The target is the PB1 domain of Arabidopsis thaliana NLP6: LVSIKATYREDIIRFKISPESVSITELKQQVAKRLKLETAAFELKYLDDDREWVSVSCDADLSECLDTSAAKANTLRLSVHDV

The starting binder is an antibody Fv: VH: EVQLVQSGAEVKKPGASVKVSCKASGYTFTNYDIHWVRQAPGQGLEWIGGINPDNGYTFYRRKFQGRVTMTADTSTSTVYMELSSLRSEDTAVYYCARDNPDTDALDYWGQGTLVTVSS VL: DVQVTQSPSSLSASVGDRVTITCRSSESVLDFGGINDLSWYLHKPGKAPQLLIYEASNRASGVPDRFSGSGSGTDFTLTISSLQPEDFATYYCQQQMEYPATFGQGTKVEIK

A model of the two together, with the target as the first chain:
């Protein structure tokens, strides 16, 4: 399982996901439920190794950030941005 | 072996600031957040906040927002917590602790730093 | 914020007794991955807190078998099956599902 910390404004939520079975749609649905947001109302970003925020908008983006987090054996850190 | 070694006890007057250090060893410093927890005399444990030492992001309990600053120095594997505008109710033992993402728990703790605020 | 409340606040017990401490959270701490983000700590005066149980039921490294955790969602229990002299301490639960990562108020276990 991959540990995720997602930041929305002043809130941080924490949860684990299976990297082999999660889609961006499912991830956004879970984040939306937990933060009581509509999935269309926000986008997800990932802080990469170069300290740049990168959009996570499709399954390929998600796979890439999960691979990066696995290489560091770290928590995947997401930012939840209002659209 | 994982160790967190904190700076020594401090005696401060109301309105002053205190800066406590927490030096980590025995693991990859940037892979784990450091949280701070305090215990005032006769009270339970109180979570203050923490820092991601990899990117410097901090997260603070609302009651400390504006008075607490946490920083990390990766070259010395050290985290600092500064608490300003001290009051007598800030008298407590302050602990740093490592947040382990595999367990979602504070698995290693520093020895504690007594901060006494008295006039 | 998620609050966690322990019961009892204190108890007196003898060596060899079975001790049970409960922790109740104001919201479920069961995450999307099916993990309960609840941990238990032991704390003695003058010493750092010590992790006993993580993810509600997993014993931390080096923690004796007499310590066990159970529960899911909002209701959790720490059990000490046969109390030893070194177990007289204050016990805390903590949730880390969302920040602030709140602790229970503590349960002091005293010698009878």
């Amino acid at each position: 399982l991959v540990s995720i910390k997602a930041t929305y404004r002043e809130d941080i939520i924490r949860f684990k996901i299976s990297p082999e079975s999660v889609s961006i749609t499912e991830l956004k649905q879970q984040v939306a439920k937990r933060l009581k947001l509509e999935t269309a109302a926000f986008e997800l970003k990932y802080l990469d190794d170069d300290r740049e925020w990168v959009s996570v908008s499709c399954d390929a983006d998600l796979s890439e950030c999960l691979d990066t987090s696995a290489a560091k054996a770290n928590t995947l850190r997401l930012s939840v941005h209002d659209v | 072996e994982v160790q967190l070694v904190q700076s020594g006890a401090e005696v401060k007057k109301p309105g002053a600031s205190v800066k406590v250090s927490c030096k980590a060893s025995g693991y990859t410093f940037t892979n784990y957040d450091i949280h701070w927890v305090r215990q005032a005399p006769g009270q339970g444990l109180e979570w203050i906040g923490g820092i991601n030492p990899d990117n410097g992001y901090t997260f603070y309990r609302r009651k400390f927002q504006g008075r607490v600053t946490m920083t990390a120095d990766t070259s010395t594997s050290t985290v600092y917590m500064e608490l300003s505008s001290l009051r007598s109710e800030d008298t407590a033992v302050y602990y740093c602790a490592r947040d382990n993402p595999d367990t979602d728990a504070l698995d290693y703790w520093g020895q504690g730093t007594l901060v006494t605020v008295s006039s | 914020d998620v609050q966690v409340t322990q019961s009892p606040s204190s108890l007196s017990a003898s060596v060899g007794d079975r001790v049970t401490i409960t922790c109740r959270s104001s919201e479920s701490v069961l995450d999307f991955g099916g993990i309960n983000d609840l941990s238990w700590y032991l704390h003695k005066p003058g010493k750092a807190p010590q992790l006993l149980i993580y993810e509600a039921s997993n014993r931390a490294s080096g923690v004796p078998d007499r310590f066990s955790g159970s529960g899911s969602g909002t209701d959790f229990t720490l059990t000490i099956s046969s109390l030893q002299p070194e177990d007289f301490a204050t016990y805390y639960c903590q949730q880390q599902m969302e920040y602030p990562a709140t602790f229970g108020q503590g349960t002091k276990v005293e010698i009878k």

The site lies largely on the target's strands, where basic K5, R14, K16, R51 and R77 mix with hydrophobic I12, F15 and L47. A helix supplies Q30 and R34, and a loop supplies K72 and A73.

Binder residues are marked HC (heavy chain) or LC (light chain), and unmarked residues are the target's. Numbering is sequential along each chain, not by an antibody scheme. All structures and binding outcomes here are computed predictions, not measurements.

## Mutant 1

HC D33 forms salt bridges with K5 and R77, HC N55 rests against L47, and HC D99 bridges K5 and R14. Does combining HC D33→N, HC N55→D and HC D99→Y favour binding or disfavour it?

It strongly disfavours predicted binding. No reliable pose emerges, so there are no new contacts to read. Removing the acids paired with K5, R14 and R77 is a plausible cause.

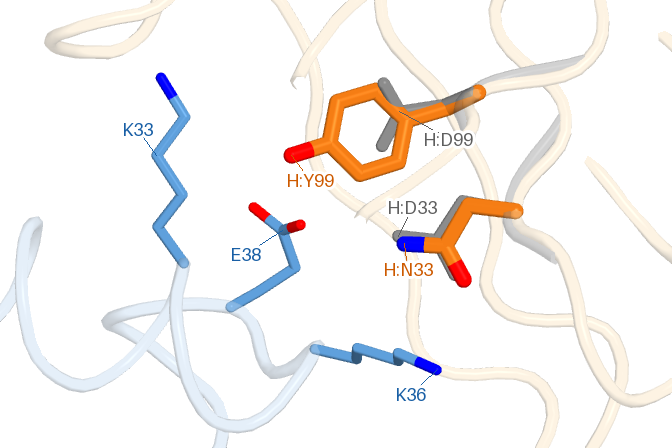
HC D33→N and HC D99→Y with K33, K36 and E38, the old binder laid onto the new pose (old side chains gray, new ones orange, target residues blue). In every panel, a dashed line is a polar contact in that particular model; the text follows the consensus of the predictions, so the two can differ.

## Mutant 2

The parent sequence, meaning the best so far, is still the starting one, with HC D33 and HC D99 sharing K5. So if I introduce HC D33→V and HC D99→K, does binding go down?

Yes, it is predicted to drop. The binder adopts a different pose, with HC V33 grazing A73 and N74 and HC K99 lying against T75. Neither side chain can pair with a basic residue, which probably undermines the original pose.

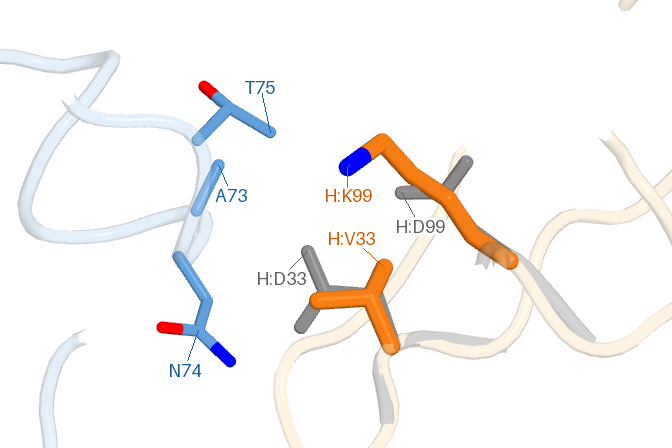
HC D33→V and HC D99→K with A73, N74 and T75, the old binder laid onto the new pose.

## Mutant 3

In CDR-H2, HC N52 lies against R77 and HC N55 against L47. Do HC N52→D and HC N55→Y weaken binding?

No, they strengthen it in the prediction. HC D52 adds a salt bridge to R77, and HC Y55 covers R51 as well as L47. The charge pairing, the broad ring or both may be responsible. This mutant becomes the parent sequence.

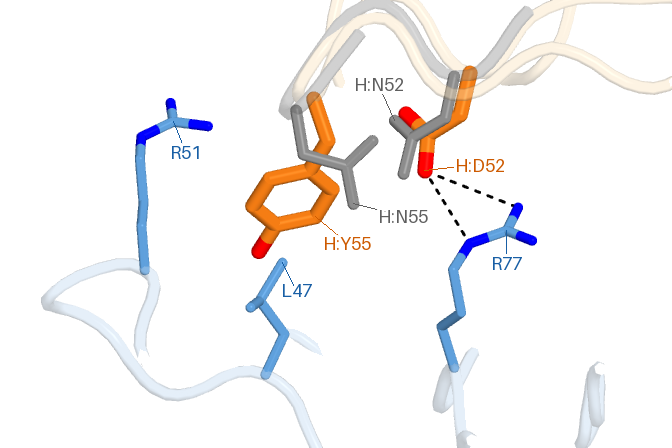
HC N52→D and HC N55→Y with L47, R51 and R77.

## Mutant 4

HC Y55 covers L47 and R51, LC F32 sits against F15, Q30 and R34, and LC Q96 packs and hydrogen-bonds with R14. Do HC Y55→D, LC F32→L and LC Q96→S favour binding or disfavour it?

They disfavour it, as modelled. HC D55 bridges to R77, LC L32 meets I17 and Q30, and LC S96 holds R14 through a backbone hydrogen bond. Meanwhile HC D33 loses its bridge to R77, and HC D99 its bridge to K5. Those losses may compound the effect of smaller side chains.

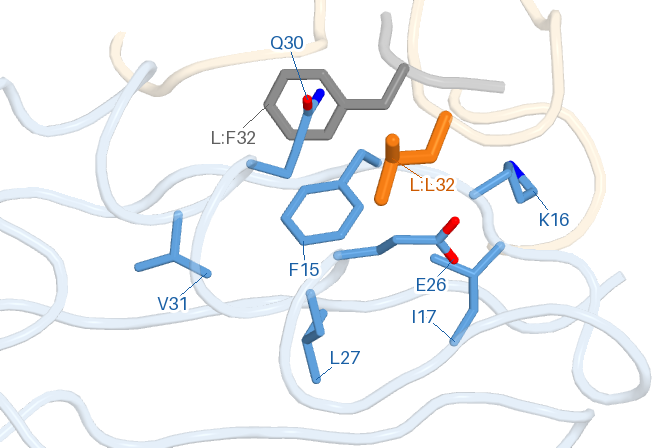
LC F32→L with F15, I17 and Q30.

## Mutant 5

HC T30 has no steady contact, and LC E98 leans on I13. LC M97 lies against R34 and hydrogen-bonds through its backbone to R14 and R34. If I introduce HC T30→D, LC M97→L and LC E98→G, does binding go down?

Yes, computed binding drops. HC D30 only brushes K72, LC L97 loses the hydrogen bond to R34, and LC G98 gives up I13 and scarcely reaches I12. Glycine may also loosen CDR-L3 where it pairs with the target's strand.

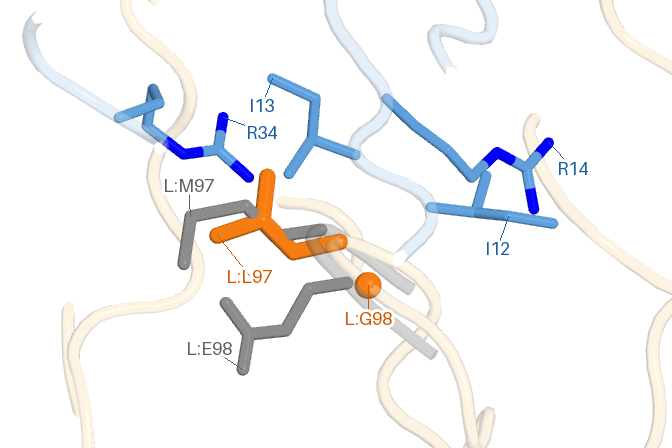
LC M97→L and LC E98→G with I12, I13, R14 and R34.

## Mutant 6

HC N31 grazes A73, while LC F32 contacts F15, Q30 and R34. Do HC N31→D and LC F32→L weaken binding?

Yes, they are predicted to. HC D31 skims A71, K72 and A73 without forming a salt bridge, and LC L32 trades R34 for I17. These modest shifts do not clearly explain the decline.

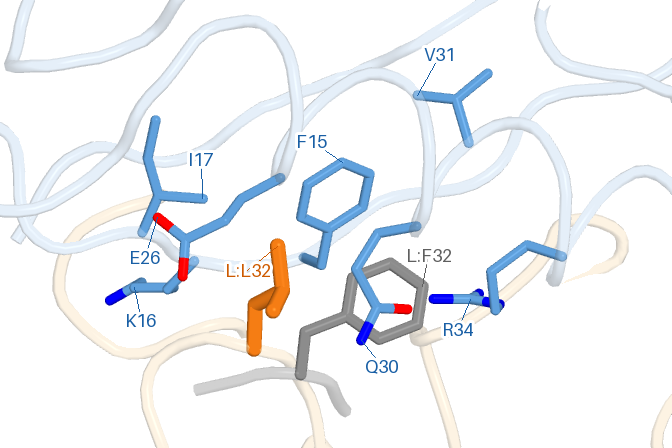
LC F32→L with F15, I17, Q30 and R34.

## Mutant 7

The ring of HC Y55 lies on L47 and R51, and that of LC F32 on F15, Q30 and R34. Does pairing HC Y55→D with LC F32→L favour binding or disfavour it?

Neither, it seems: predicted binding is about the same, and the parent sequence stays. LC L32 contacts E26 and Q30. HC D55 bridges to R77 as HC D33 and HC D52 lose their bridges to it. New salt bridges from HC R62 to D11 and LC E27 to K36 may compensate.

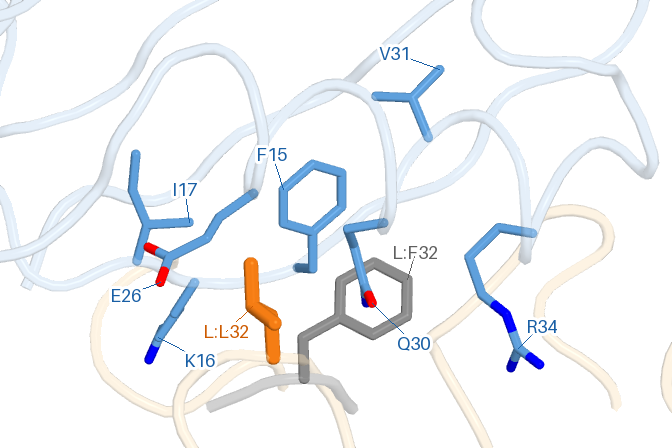
LC F32→L with F15, E26 and Q30.

## Mutant 8

LC Q96 holds R14, and LC F32 spans F15, Q30 and R34. So if I introduce LC F32→L and LC Q96→S, does binding go down?

No, it holds roughly steady in the prediction, and the parent sequence is kept. LC L32 retains the ring's partners, while LC S96 hardly reaches R14. Mutants 7 and 8 each contain part of mutant 4, which suggests that its substitutions become costly in combination.

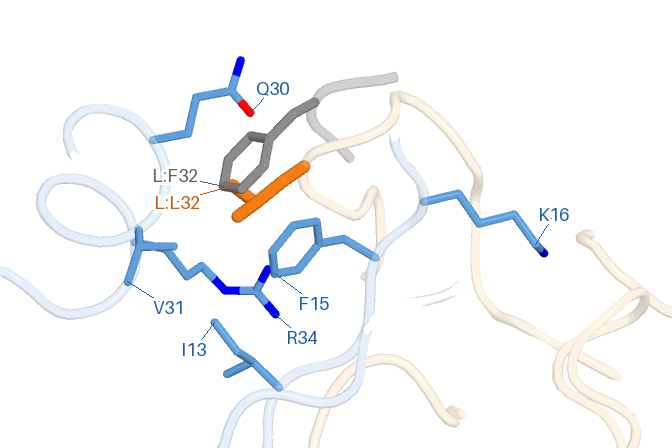
LC F32→L with F15, Q30 and R34.

## Mutant 9

HC F59 rests on I12, and LC I35 on the target's L1. Do HC F59→V and LC I35→Y weaken binding?

Yes, predicted binding falls sharply. The new side chains keep the same partners, but K16 loses its hydrogen bond to the HC P101 backbone and its salt bridge to HC D104. The altered sizes may shift CDR-H3 relative to K16, though neither substitution is tested alone.

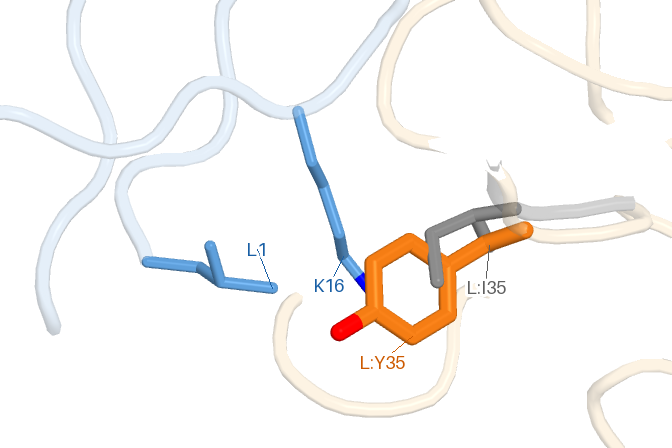
LC I35→Y with the target's L1 and K16.

## Mutant 10

HC D52 pairs with R77, HC D99 pairs with K5 and R14, and LC E98 touches I13. Do HC D52→N, HC D99→H and LC E98→G favour binding or disfavour it?

They heavily disfavour modelled binding, and the binder cannot be placed with confidence. Each substitution removes a negative charge, which probably suits this basic surface poorly.

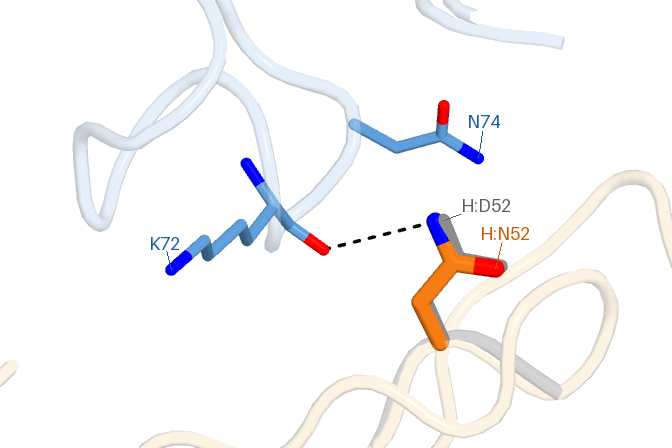
HC D52→N with K72 and N74, the old binder laid onto the new pose.

## Mutant 11

HC D52 bridges to R77, HC D104 bridges to R14 and K16, and LC F32 contacts F15, Q30 and R34. If I introduce HC D52→W, HC D104→E and LC F32→Q, does binding go down?

No, it is predicted to go up, and this becomes the parent sequence. HC W52 lies against R77. HC E104 packs along R14 and K16 while keeping the bridge to R14, and LC Q32 touches only Q30. Tryptophan's broad face suits arginine and glutamate reaches farther than aspartate, so better packing may outweigh the lost bridges. No substitution can be credited alone.

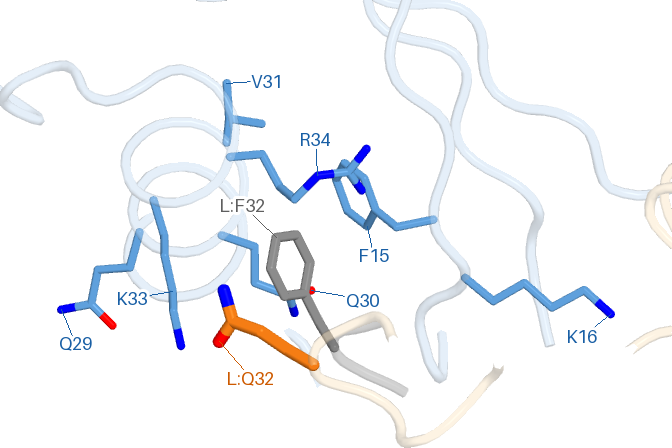
LC F32→Q with F15, Q30 and R34.

## Mutant 12

HC Y32 brushes A73, and HC W52 lies against R77. Do HC Y32→M and HC W52→R weaken binding?

Yes, by a large predicted margin. HC M32 makes no lasting contact. HC R52 hydrogen-bonds to T75 but puts a positive charge beside R77, and HC D54 loses its bridge to K72. Repulsion is a likely contributor.

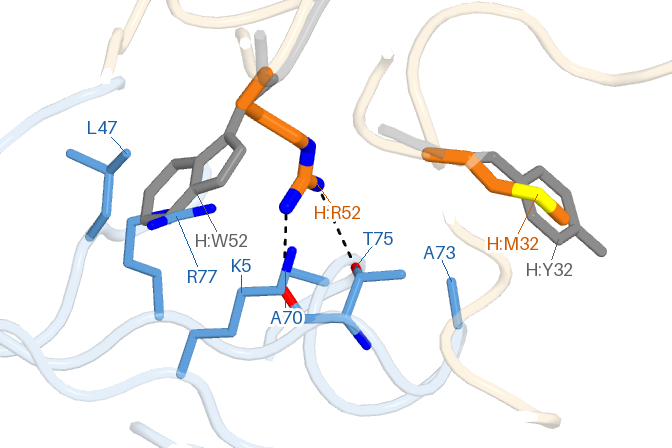
HC W52→R and HC Y32→M with A73, T75 and R77.

## Mutant 13

HC Y55 covers L47 and R51, and HC P101 sits on A73. Do HC Y55→D and HC P101→Y favour binding or disfavour it?

They greatly disfavour computed binding. HC Y101 contacts S3, K5, N74 and T75, and HC D55 bridges to R77. However, HC D33 loses its bridge to R77, and HC D54 its backbone hydrogen bond to R51. Since mutant 7 tolerates HC D55, albeit in another background, suspicion falls on swapping CDR-H3's compact, rigid proline for a bulky ring.

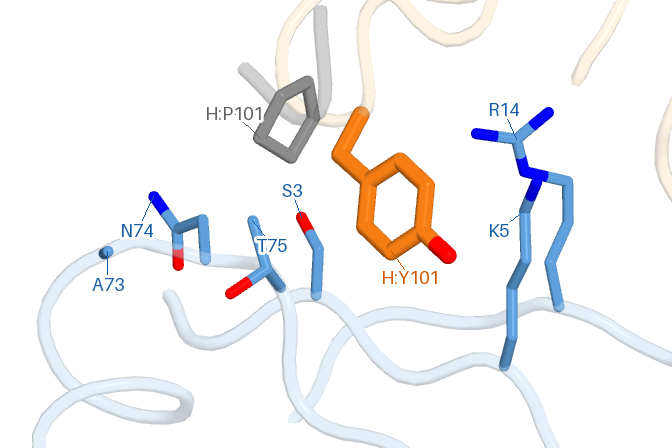
HC P101→Y with S3, K5, N74 and T75.

## Mutant 14

HC W52 contacts R77. LC M97 and LC Y99 pair backbone to backbone with R14 and I12 respectively, and LC Y99 also hydrogen-bonds to K5. So if I introduce HC W52→N, LC M97→L and LC Y99→F, does binding go down?

Yes, predicted binding drops steeply, leaving no trustworthy pose. Losing the indole beside R77 while altering CDR-L3 may weaken separate parts of the interface at once, but there are no contacts to confirm this.

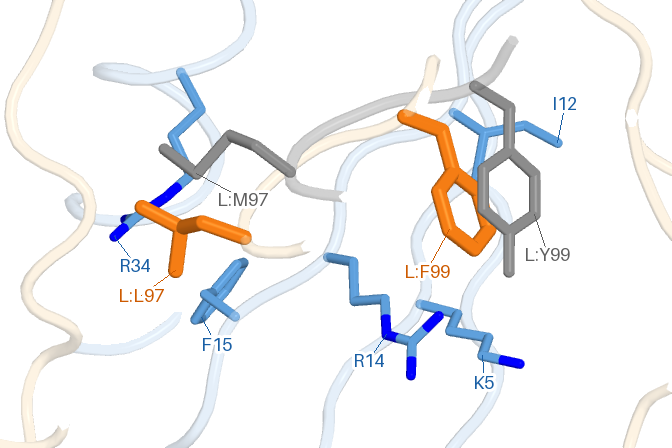
LC Y99→F and LC M97→L with K5, I12, R14 and R34.

## Mutant 15

HC N31 now rests on K72, HC D99 bridges K5 and R14, and LC I35 grazes K16. Do HC N31→H, HC D99→W and LC I35→Q weaken binding?

Yes, severely in the prediction, and the pose is uncertain. Every mutant that replaces HC D99 fares worse, which points to its carboxylate, although other substitutions always accompany it.

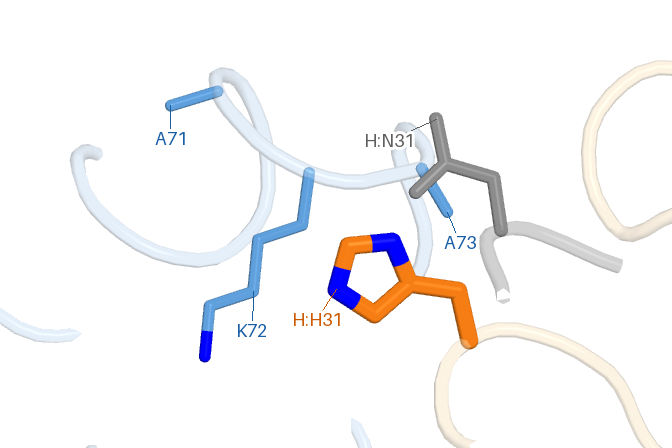
HC N31→H with A71, K72 and A73.

## Mutant 16

HC Y55 lies over L47 and R51, while LC M97 pairs with the R14 backbone and leans on R34. Do HC Y55→N and LC M97→D favour binding or disfavour it?

They strongly disfavour predicted binding, with no dependable pose. The starting binder accommodates HC N55, so LC D97 is the likelier cause. A short acid may be unable to replace methionine's packing, even beside an arginine.

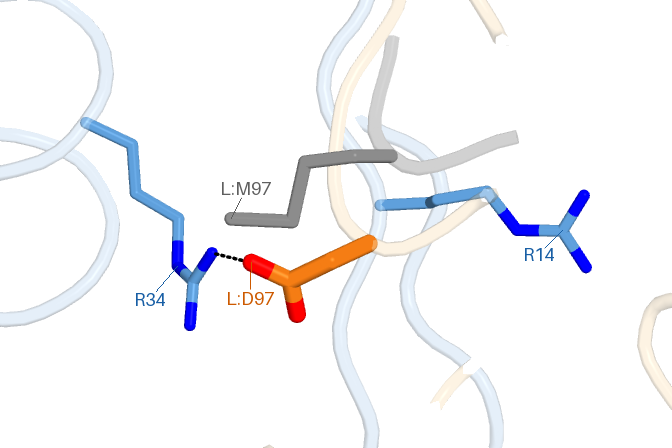
LC M97→D with R14 and R34.

## Mutant 17

HC W52 sits against R77, and HC N100 only just reaches R14. If I introduce HC W52→D and HC N100→D, does binding go down?

Yes, it drops in the model. HC D52 regains its salt bridge to R77, HC D100 remains marginal to R14, and LC Q32 leaves Q30. The indole may serve R77 better than an acid does, though the second substitution could also carry the cost.

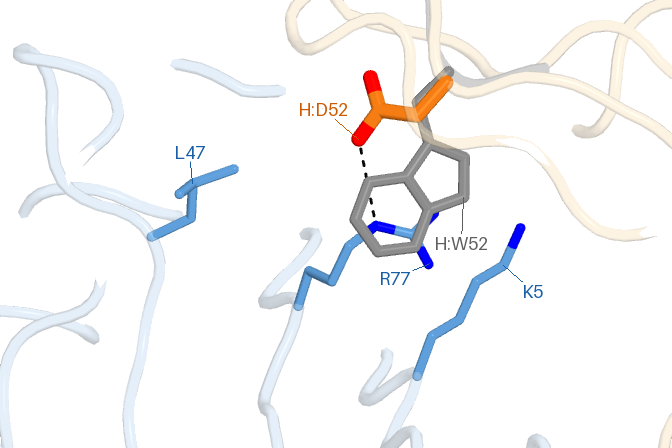
HC W52→D with K5, L47 and R77.

## Mutant 18

In the parent sequence's CDR-L1, LC G33 has no steady contact and LC D37 grazes R14. Do LC G33→N and LC D37→Y weaken binding?

No, they are predicted to strengthen it, and both are kept. Each new residue hydrogen-bonds to the K16 backbone, with LC N33 packing against K16 and LC Y37 against R14 and F15. This closer fit along the strand probably outweighs the lost salt bridge from LC E55 to K16.

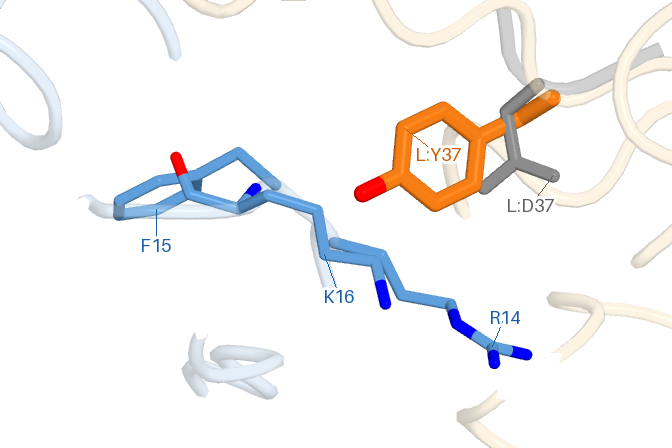
LC D37→Y with R14, F15 and K16.

## What the target wants

Mutant 18 is the best overall, with a confidently modelled interface and far better predicted binding than the start. It carries HC N52→W, HC N55→Y, HC D104→E, LC F32→Q, LC G33→N and LC D37→Y.

Its sequence is: VH: EVQLVQSGAEVKKPGASVKVSCKASGYTFTNYDIHWVRQAPGQGLEWIGGIWPDYGYTFYRRKFQGRVTMTADTSTSTVYMELSSLRSEDTAVYYCARDNPDTEALDYWGQGTLVTVSS VL: DVQVTQSPSSLSASVGDRVTITCRSSESVLDQNGINYLSWYLHKPGKAPQLLIYEASNRASGVPDRFSGSGSGTDFTLTISSLQPEDFATYYCQQQMEYPATFGQGTKVEIK

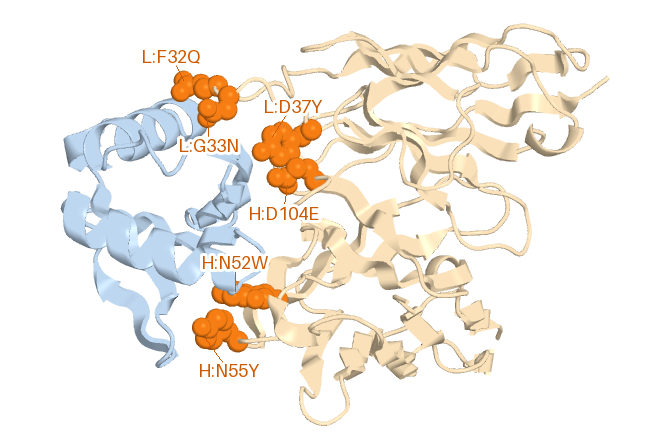
The final complex, with the target pale blue, the binder pale orange and side chains that differ from the start as orange spheres.

The predictions favour acids placed where they can pair with the target's basic residues: HC D33 with K5 and R77, HC D54 with K72, HC D99 with K5 and R14, and HC E104 with R14 and K16. Around these they favour aromatic packing, with HC W52 on R77, HC Y55 on L47 and R51, HC F59 on I12, and LC Y37 on R14 and F15.

They also favour hydrogen bonds to the backbone of the strand from I12 to K16, supplied by the backbones of LC M97 and LC Y99 and by the polar side chains of LC D31, LC N33 and LC Y37. LC position 32 appears more permissive and need not be aromatic.

Because the substitutions come in groups, individual roles remain inferences. With that caution, the predictions argue against removing the acids at HC 33 and HC 99, placing a positive charge beside R77, putting bulky rings at HC 101 or LC 35, and shortening HC F59, LC M97 or LC E98. Extra negative charge is not enough by itself, as no mutant that adds an acid at a glancing contact improves predicted binding.